# Mutating a minibinder against a Mesorhizobium glyoxalase-family protein

The target is a Glyoxalase/Bleomycin resistance protein/Dioxygenase superfamily protein from an unclassified Mesorhizobium.

Target sequence, possibly a single domain: MKVLPQVLGATEMSNSFLGSLVQVCVVTRNYRRTIEGFVNLGIGPWTIRMIDGSNVSGIYRGQPADFSAKLCLANSQNMNWEVIEPISGRSIYAEFLMRHGEGVQHLAFNCNGIDYEERVRQFEERGYVAVQHGVIFGGIDFHYFSAEDDLRTTIEIYRVPPGYIFPKPDDWYPASPPTEPR

Starting binder: MEELFNELQEAFFKLMLNSDDYEKYKDDFEEIEEAYEKIKDDDDGDEDEEEELEEEMEEFIEILKEKL

A model of the two together, with the target as the first chain:
């Protein structure tokens, strides 16, 4: 007998397992064209960074991952937007391009107030297989859980340490934000 | 089998990320990928099927390396 979905709670609103949506990521073959499109819709400015083995320590489907990509980030109100262009190596981003072409590759959620390692266990307990995980920029833990069969996208959780300072980006688009006044 | 599939996948992704030539081979790659995942998850796998698939992967890797 299957357990009923947790959306059938005793209150007017179920207790969401996923927590709050905090990021949408588009995987593309042309990061520049994609972030230009987002800027046309008012989402920006974007940081641009190359990621590779010097700043990502990752596991792809159970094996150490030696991949590289352009990683672009923008914050707009309460949402982080990500654009990734895979450049080399095996990764879930290259995998997505192969299977589906360009599109929304993952949605990221906060840990819902729960310890990161416990959240990983909770996703796996529900049958969501970790397909890529690791540490980026020397301090940010991330996990991707396959949900393509059910949801047509991948679910990510990540942990940013308290007081974390992101490394300087390689570039900005369209320009770095004004420092002051806001 | 896993190492051979990883080699095939790396070669195919390299072709895909560097050119449009990969599209000619995409259906073949996806067919092999599907077969691999079925065999990997099957505790009672057929040895003849595994050997046949490994032979297909080795041949495909050779073809892809010539395109790279």
């Amino acid at each position: 007998m299957k357990v009923l979905p947790q959306v059938l709670g005793a209150t007017e609103m179920s207790n969401s397992f996923l927590g709050s949506l905090v990021q949408v990521c588009v995987v593309t073959r042309n990061y520049r064209r994609t972030i230009e499109g987002f800027v046309n819709l008012g989402i920006g400015p974007w940081t641009i960074r190359m990621i590779d083995g010097s700043n990502v320590s990752g596991i792809y489907r159970g094996q150490p991952a030696d991949f590289s990509a352009k990683l672009c980030l923008a914050n707009s109100q309460n949402m982080n937007w990500e654009v990734i262009e895979p450049i080399s190596g095996r990764s879930i981003y290259a995998e997505f391009l192969m299977r589906h072409g360009e599109g929304v590759q993952h949605l990221a959620f906060n840990c819902n107030g729960i310890d990161y390692e416990e959240r990983v266990r909770q996703f796996e307990e529900r049958g969501y297989v970790a397909v890529q995980h690791g540490v980026i920029f020397g301090g940010i833990d991330f996990h991707y859980f396959s949900a393509e069969d059910d949801l047509r996208t991948t679910i990510e959780i990540y942990r940013v340490p308290p007081g974390y300072i992101f490394p300087k980006p390689d570039d900005w688009y369209p320009a770095s934000p004004p420092t002051e006044p806001r | 089998m896993e190492e051979l599939f990883n080699e095939l996948q790396e070669a195919f992704f390299k072709l895909m990320l560097n050119s449009d030539d990969y599209e000619k081979y995409k259906d073949d790659f996806e067919e092999i990928e599907e077969a691999y995942e079925k065999i990997k998850d099957d505790d009672d796998g057929d040895e003849d099927e595994e050997e046949e698939l490994e032979e297909e992967m080795e041949e495909f890797i050779e073809i892809l390396k010539e395109k790279l």

All structures and binding effects here come from computation rather than experiment.

## N6F/Q9L/E33F

Problem: In binder helix 1, Asn6 hydrogen-bonds to target Arg90, and Gln9 to Tyr60 and Arg90. In helix 2, Glu33 forms a salt bridge with target Arg99. What does N6F/Q9L/E33F do?

Solution: It gives a predicted gain and is carried forward. The binder shifts, placing Phe6 against target Tyr60, Arg61, Gln63 and Arg90, Leu9 against Tyr60 and Met98, and Phe33 against Arg61, Glu95 and Arg99. Together, these hydrophobic groups probably cover the tyrosine ring and the carbon stems of charged side chains.

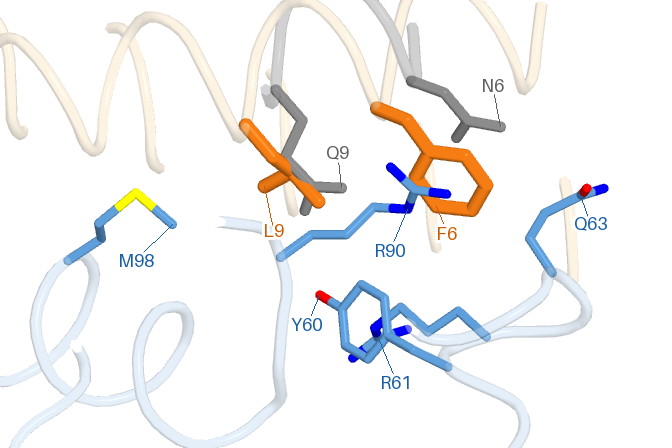
N6F/Q9L near target Tyr60, Arg90 and Met98, with old side chains gray, new ones orange and target residues blue. Dashes in these pictures mark polar contacts in a single prediction; the text counts only contacts that most of the models share.

## F12M/F33D

Problem: Binder Phe12 rests on target Met98, and Phe33 on Arg61, Glu95 and Arg99. How does F12M/F33D fare?

Solution: The predicted loss is large, with no reliable placement of the binder. Losing both rings may weaken packing, and target Glu95 could repel the aspartate.

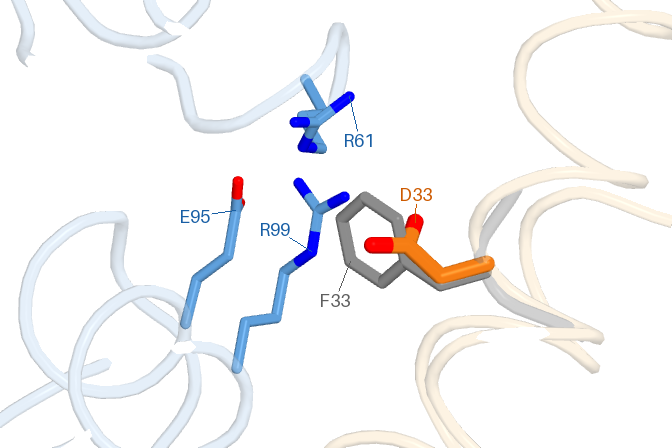
F33D overlaid on the earlier pose, near target Arg61, Glu95 and Arg99.

## F13L/F33H

Problem: Binder Phe13 meets target Pro86, Ile87, Ser88, Ala94 and Met98, while Phe33 meets Arg61, Glu95 and Arg99. What follows from F13L/F33H?

Solution: The mutant scores far below the best design so far, and its position is uncertain. Smaller leucine and more polar histidine may cover these surfaces poorly.

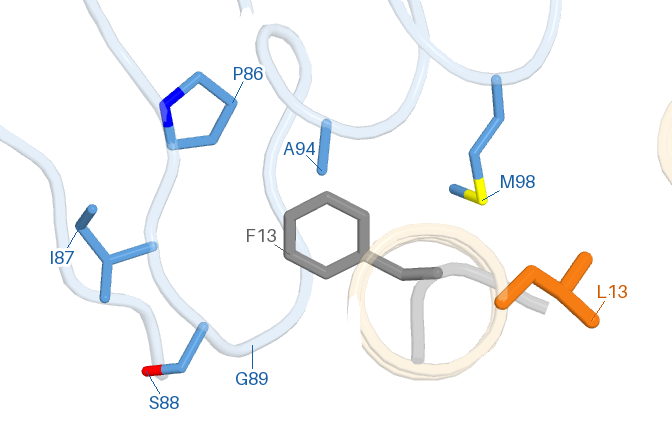
F13L overlaid on the earlier pose, near target Pro86, Ala94 and Met98.

## F6Q/E10W/F13V

Problem: Binder Phe6 covers the target's Tyr60 patch, Glu10 pairs with target Arg90 near Asp66, and Phe13 reaches target Ala94 and Met98. What about F6Q/E10W/F13V?

Solution: It is predicted to be strongly deleterious. No dependable complex emerges, perhaps because aromatic packing and a charge pair are removed together.

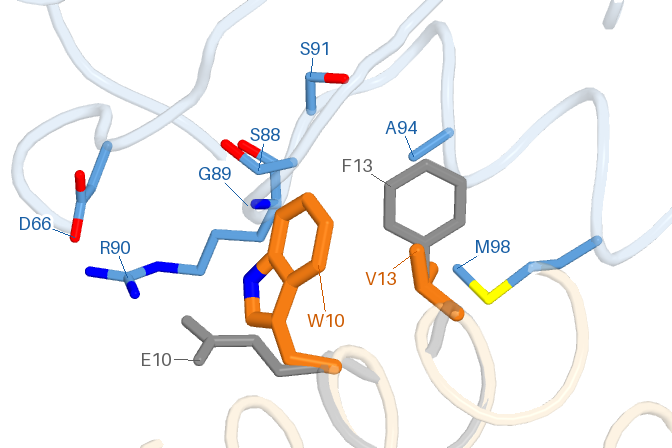
E10W/F13V overlaid on the earlier pose, near target Asp66, Arg90 and Ala94.

## L17V/K26Y/E34W

Problem: Binder Leu17 grazes target Ile87. Binder Lys26 leans on target Arg99, which binder Glu34 just reaches. How does L17V/K26Y/E34W compare?

Solution: A large loss is predicted. The binder sits differently, with Tyr26 on target Arg90 and Met98, Val17 brushing Arg99, and Trp34 brushing Arg29. The new bulky rings may favor this other orientation.

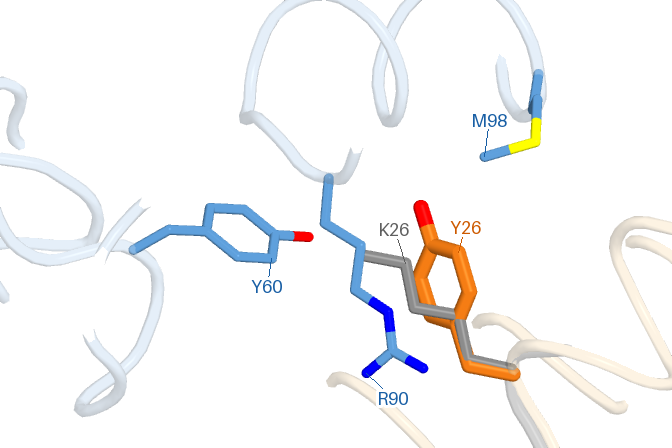
K26Y near target Tyr60, Arg90 and Met98, with the old binder overlaid on the new pose.

## K26E/E56R

Problem: Binder Lys26 touches target Arg99, while Glu56, in binder helix 3, has no lasting target contact. What do the charge reversals K26E/E56R do?

Solution: They bring a large predicted loss and no trustworthy pose. The contacts do not explain this, since glutamate might be expected to suit a nearby arginine.

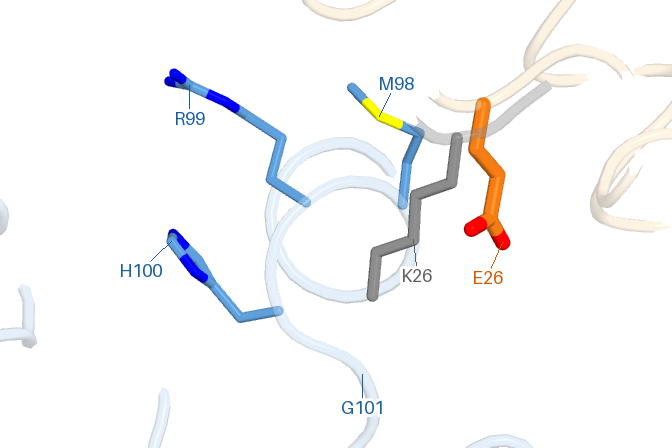
K26E near target Met98, Arg99 and His100.

## E30I/F60L

Problem: Binder Glu30 forms a salt bridge with target Arg99, and binder Phe60 lies off the interface in helix 3. What is the effect of E30I/F60L?

Solution: It is predicted to be neutral and is not kept. Ile30 meets target Met98, possibly offsetting the lost salt bridge, while Leu60 stays off the interface.

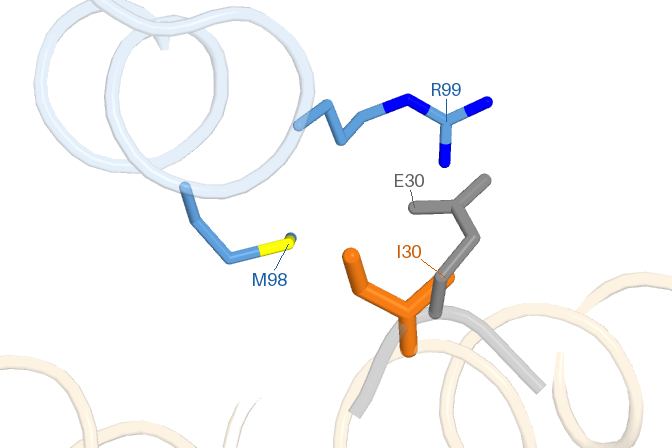
E30I near target Met98 and Arg99.

## E10D/M16V

Problem: Binder Glu10 pairs with target Arg90 near Asp66, and binder Met16 lies against target Leu97 and Met98. What happens when E10D/M16V shortens both?

Solution: The mutant scores above the best design so far and replaces it. Asp10 keeps the salt bridge and no longer sits close to target Asp66, which may ease repulsion. Val16 retains the packing and adds a backbone hydrogen bond to target Arg29. Either mutation could be responsible.

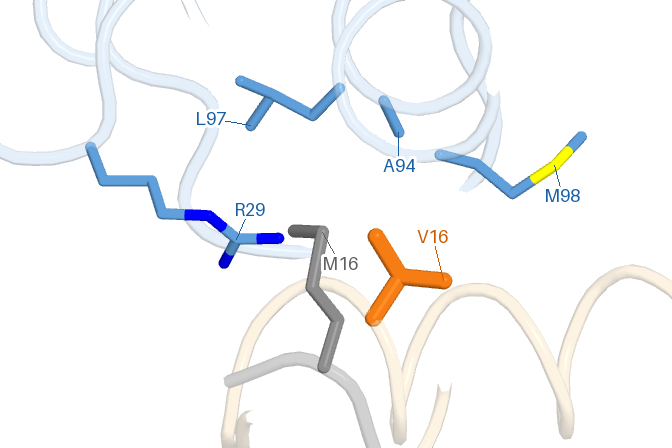
M16V near target Arg29, Leu97 and Met98.

## V16M/Y22Q/D27K

Problem: Binder Val16 contacts target Arg29, Leu97 and Met98. In binder helix 2, Tyr22 touches that same methionine and Asp27 has no regular partner. How does V16M/Y22Q/D27K fare?

Solution: It scores far below the best design so far. Met16 keeps the packing without the backbone bond, Gln22 hydrogen-bonds to target Arg29, and Lys27 stays clear. Losing the tyrosine's packing or reversing the charge may contribute.

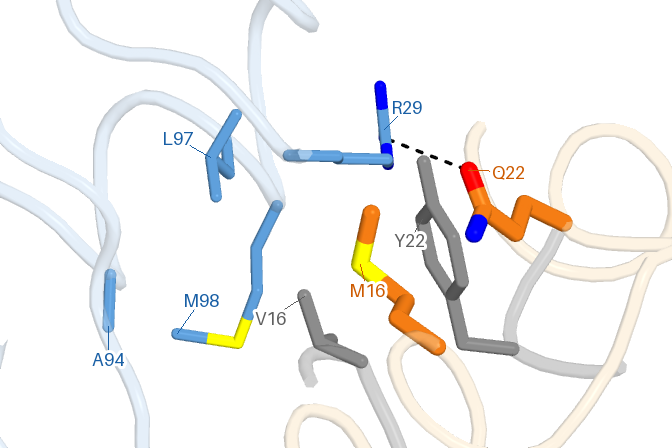
V16M/Y22Q near target Arg29, Leu97 and Met98.

## L9F/F33Q

Problem: Binder Leu9 touches target Tyr60 and Arg90, and Phe33 touches Arg61 and Arg99. What does L9F/F33Q change?

Solution: The result is a large predicted loss. Phe9 reaches target Arg90, Ala94 and Met98, and Gln33 hydrogen-bonds to Tyr60, Glu95 and Arg99, but binder Asp10 loses its salt bridge. Phe9 may crowd its neighbors, and hydrogen bonds that compete with water may not repay the lost ring.

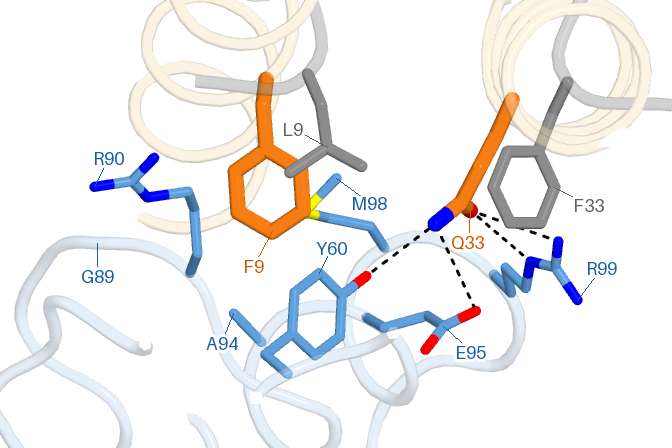
L9F/F33Q near target Tyr60, Arg90, Glu95 and Arg99.

## V16M/I39A

Problem: Binder Val16 meets target Arg29, Leu97 and Met98, while binder Ile39 is off the interface in helix 2. Where does V16M/I39A land?

Solution: It scores below the best design so far. Met16 keeps those contacts and adds target Ala94, which binder Leu17 loses. Ala39 remains off the interface but may weaken the binder's internal packing.

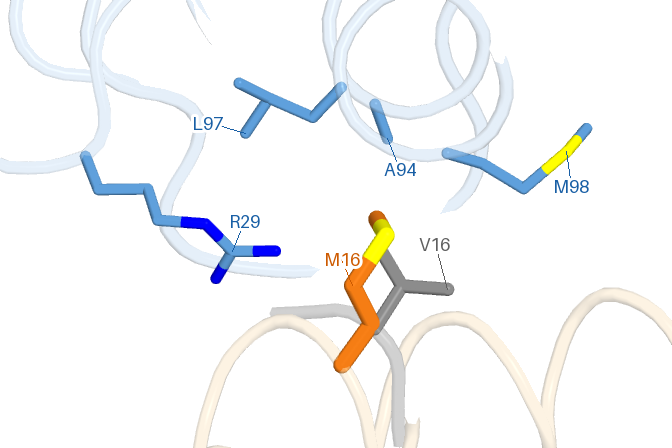
V16M near target Arg29, Ala94, Leu97 and Met98.

## V16M/K26L

Problem: Binder Val16 has the same partners, and Lys26 lies along target Met98 and Arg99, hydrogen-bonding to the latter's backbone. What comes of V16M/K26L?

Solution: The pair is predicted to be deleterious. Met16 again adds target Ala94, while Leu26 touches only Met98. Leucine's side chain cannot hydrogen-bond, which may matter here.

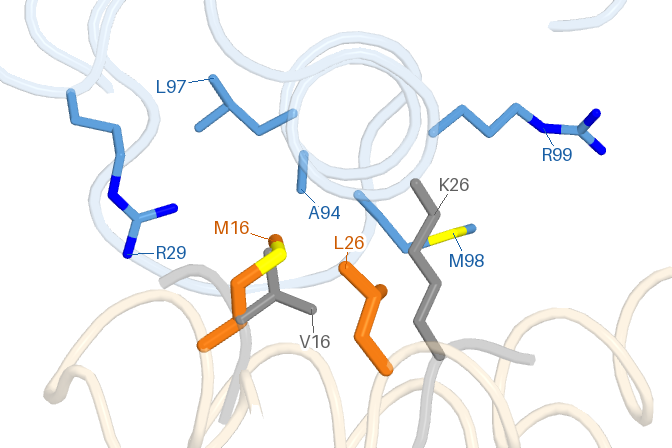
V16M/K26L near target Ala94, Met98 and Arg99.

## V16M/K26Q/K40M

Problem: Binder Val16 and Lys26 both touch target Met98, with Lys26 bonded to the target backbone, while binder Lys40 has no lasting contact. How about V16M/K26Q/K40M?

Solution: It scores level with the best design so far and is set aside. Met16 lies against target Arg29, Leu97 and Met98, and binder Met40 stays clear. Gln26 hydrogen-bonds to the backbone of target Leu97 and Met98, plausibly filling lysine's role.

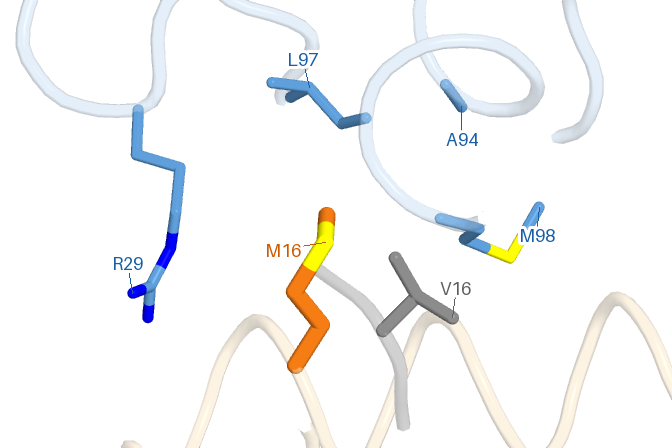
V16M near target Arg29, Leu97 and Met98.

## Y22P/K26I/E30V

Problem: Binder Tyr22, Lys26 and Glu30 all touch target Met98, and Lys26 also bonds to Arg99's backbone. What does Y22P/K26I/E30V do?

Solution: The predicted loss is large, and the binder cannot be placed reliably. Proline and the beta-branched isoleucine and valine may destabilize helix 2.

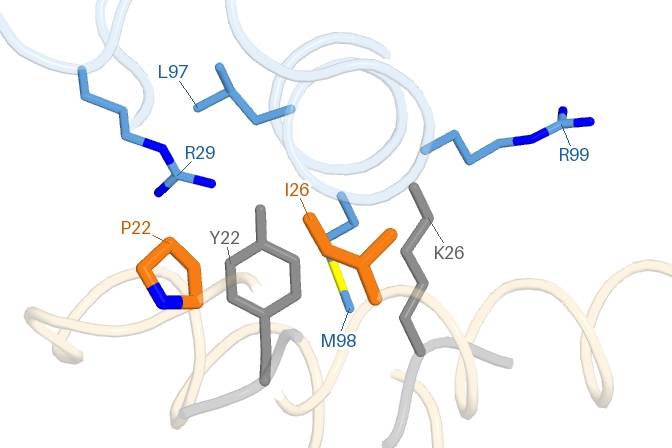
Y22P/K26I near target Arg29, Met98 and Arg99.

## V16M/F29M/E30T

Problem: Binder Val16, Phe29 and Glu30 all contact target Met98, with Val16 also reaching Arg29 and Leu97. How does V16M/F29M/E30T compare?

Solution: It is predicted to be beneficial and becomes the best design so far. Met16 adds target Ala94, Met29 stays on Met98, and Thr30 only skims Met98 and Arg99. Other mutants containing V16M show no predicted gain, so the mutations at 29 and 30 probably contribute, perhaps by easing the fit around target Met98.

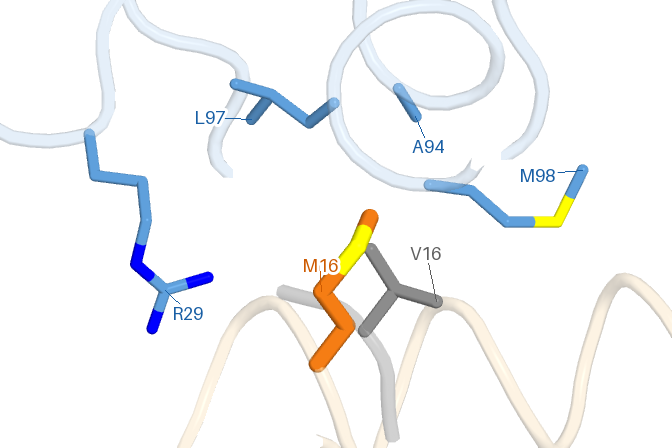
V16M near target Ala94, Leu97 and Met98.

## K26L/E47Q/E58K

Problem: Binder Lys26 now only grazes target Met98, and Glu47 and Glu58 lie off the interface in binder helix 3. What follows from K26L/E47Q/E58K?

Solution: Essentially no change is predicted, and the mutant is not adopted. Leu26 rests on target Met98, while the other two remain clear. Leucine may be tolerated because lysine no longer has a hydrogen bond to lose.

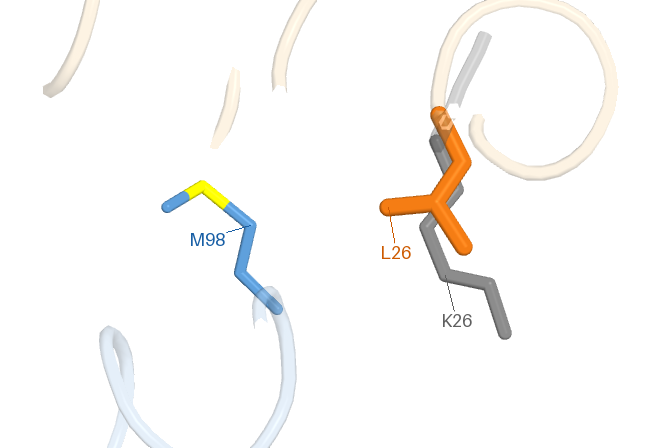
K26L beside target Met98.

## S19T/D21V/Y22K

Problem: The binder's loop residue Ser19 makes a backbone hydrogen bond to target Arg29. Binder Tyr22 touches that arginine, and Asp21 has no regular partner. What about S19T/D21V/Y22K?

Solution: It is predicted to be neutral and is not carried forward. Thr19 preserves the bond, while Val21 and Lys22 make no lasting contact, suggesting that the tyrosine is dispensable here.

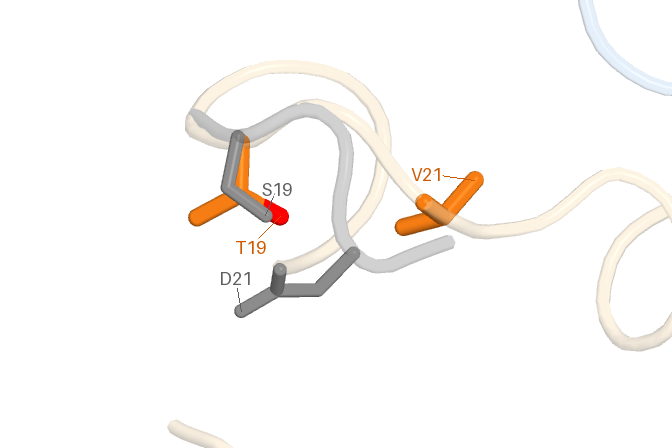
S19T/D21V, with no target residue near enough to draw.

## F6Y/F12S/S19M

Problem: Binder Phe6 touches target Tyr60, Arg61, Gln63 and Arg90, Phe12 touches Met98, and Ser19 bonds to Arg29. How does F6Y/F12S/S19M fare?

Solution: It scores far below the best design so far, without a credible bound arrangement. Lost Phe12 packing is a plausible cause, though the other mutations may share responsibility.

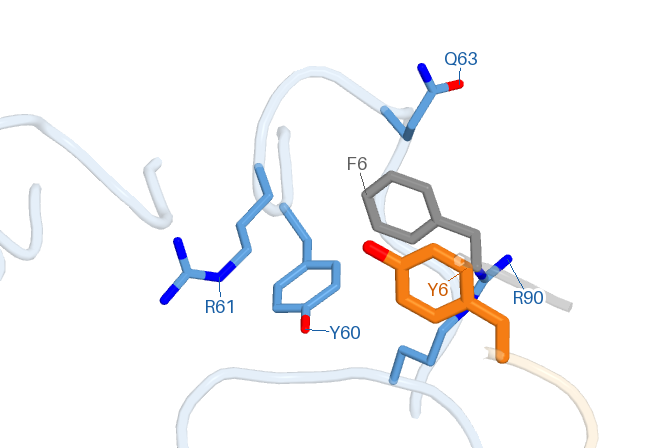
F6Y near target Tyr60, Arg61, Gln63 and Arg90.

## What this target wants from a binder

The overall best design carries N6F/Q9L/E10D/F29M/E30T/E33F, with position 16 back to methionine, and scores far above the start.

Final binder: MEELFFELLDAFFKLMLNSDDYEKYKDDMTEIFEAYEKIKDDDDGDEDEEEELEEEMEEFIEILKEKL

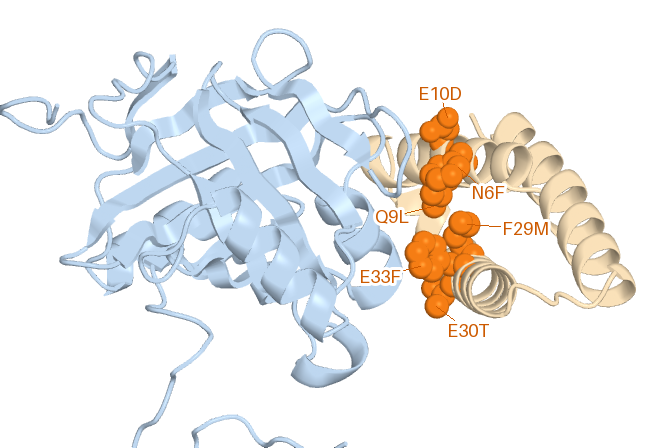
The final complex, with the target pale blue, the binder pale orange and side chains that differ from the start as orange spheres.

The predictions favor a hydrophobic face across binder helices 1 and 2. Binder Leu9, Phe12, Phe13, Met16, Met29 and Phe33 surround target Met98, while Phe6 covers the target's Tyr60 patch and Leu17 meets its Pro86–Ser88 strand. Acidic residues complete the modelled interface, with binder Asp10, Asp20 and Glu37 pairing with target Arg90, Arg29 and Arg61, respectively.

Binder position 16 takes methionine or valine, depending on its neighbors. Position 26 appears to prefer a hydrogen-bond donor when it can reach the target backbone.

The predictions disfavor smaller or more polar replacements for binder Phe12, Phe13 and Phe33, as well as proline combined with beta-branched residues in helix 2. Every mutant changes several positions, so these preferences are inferred from combinations.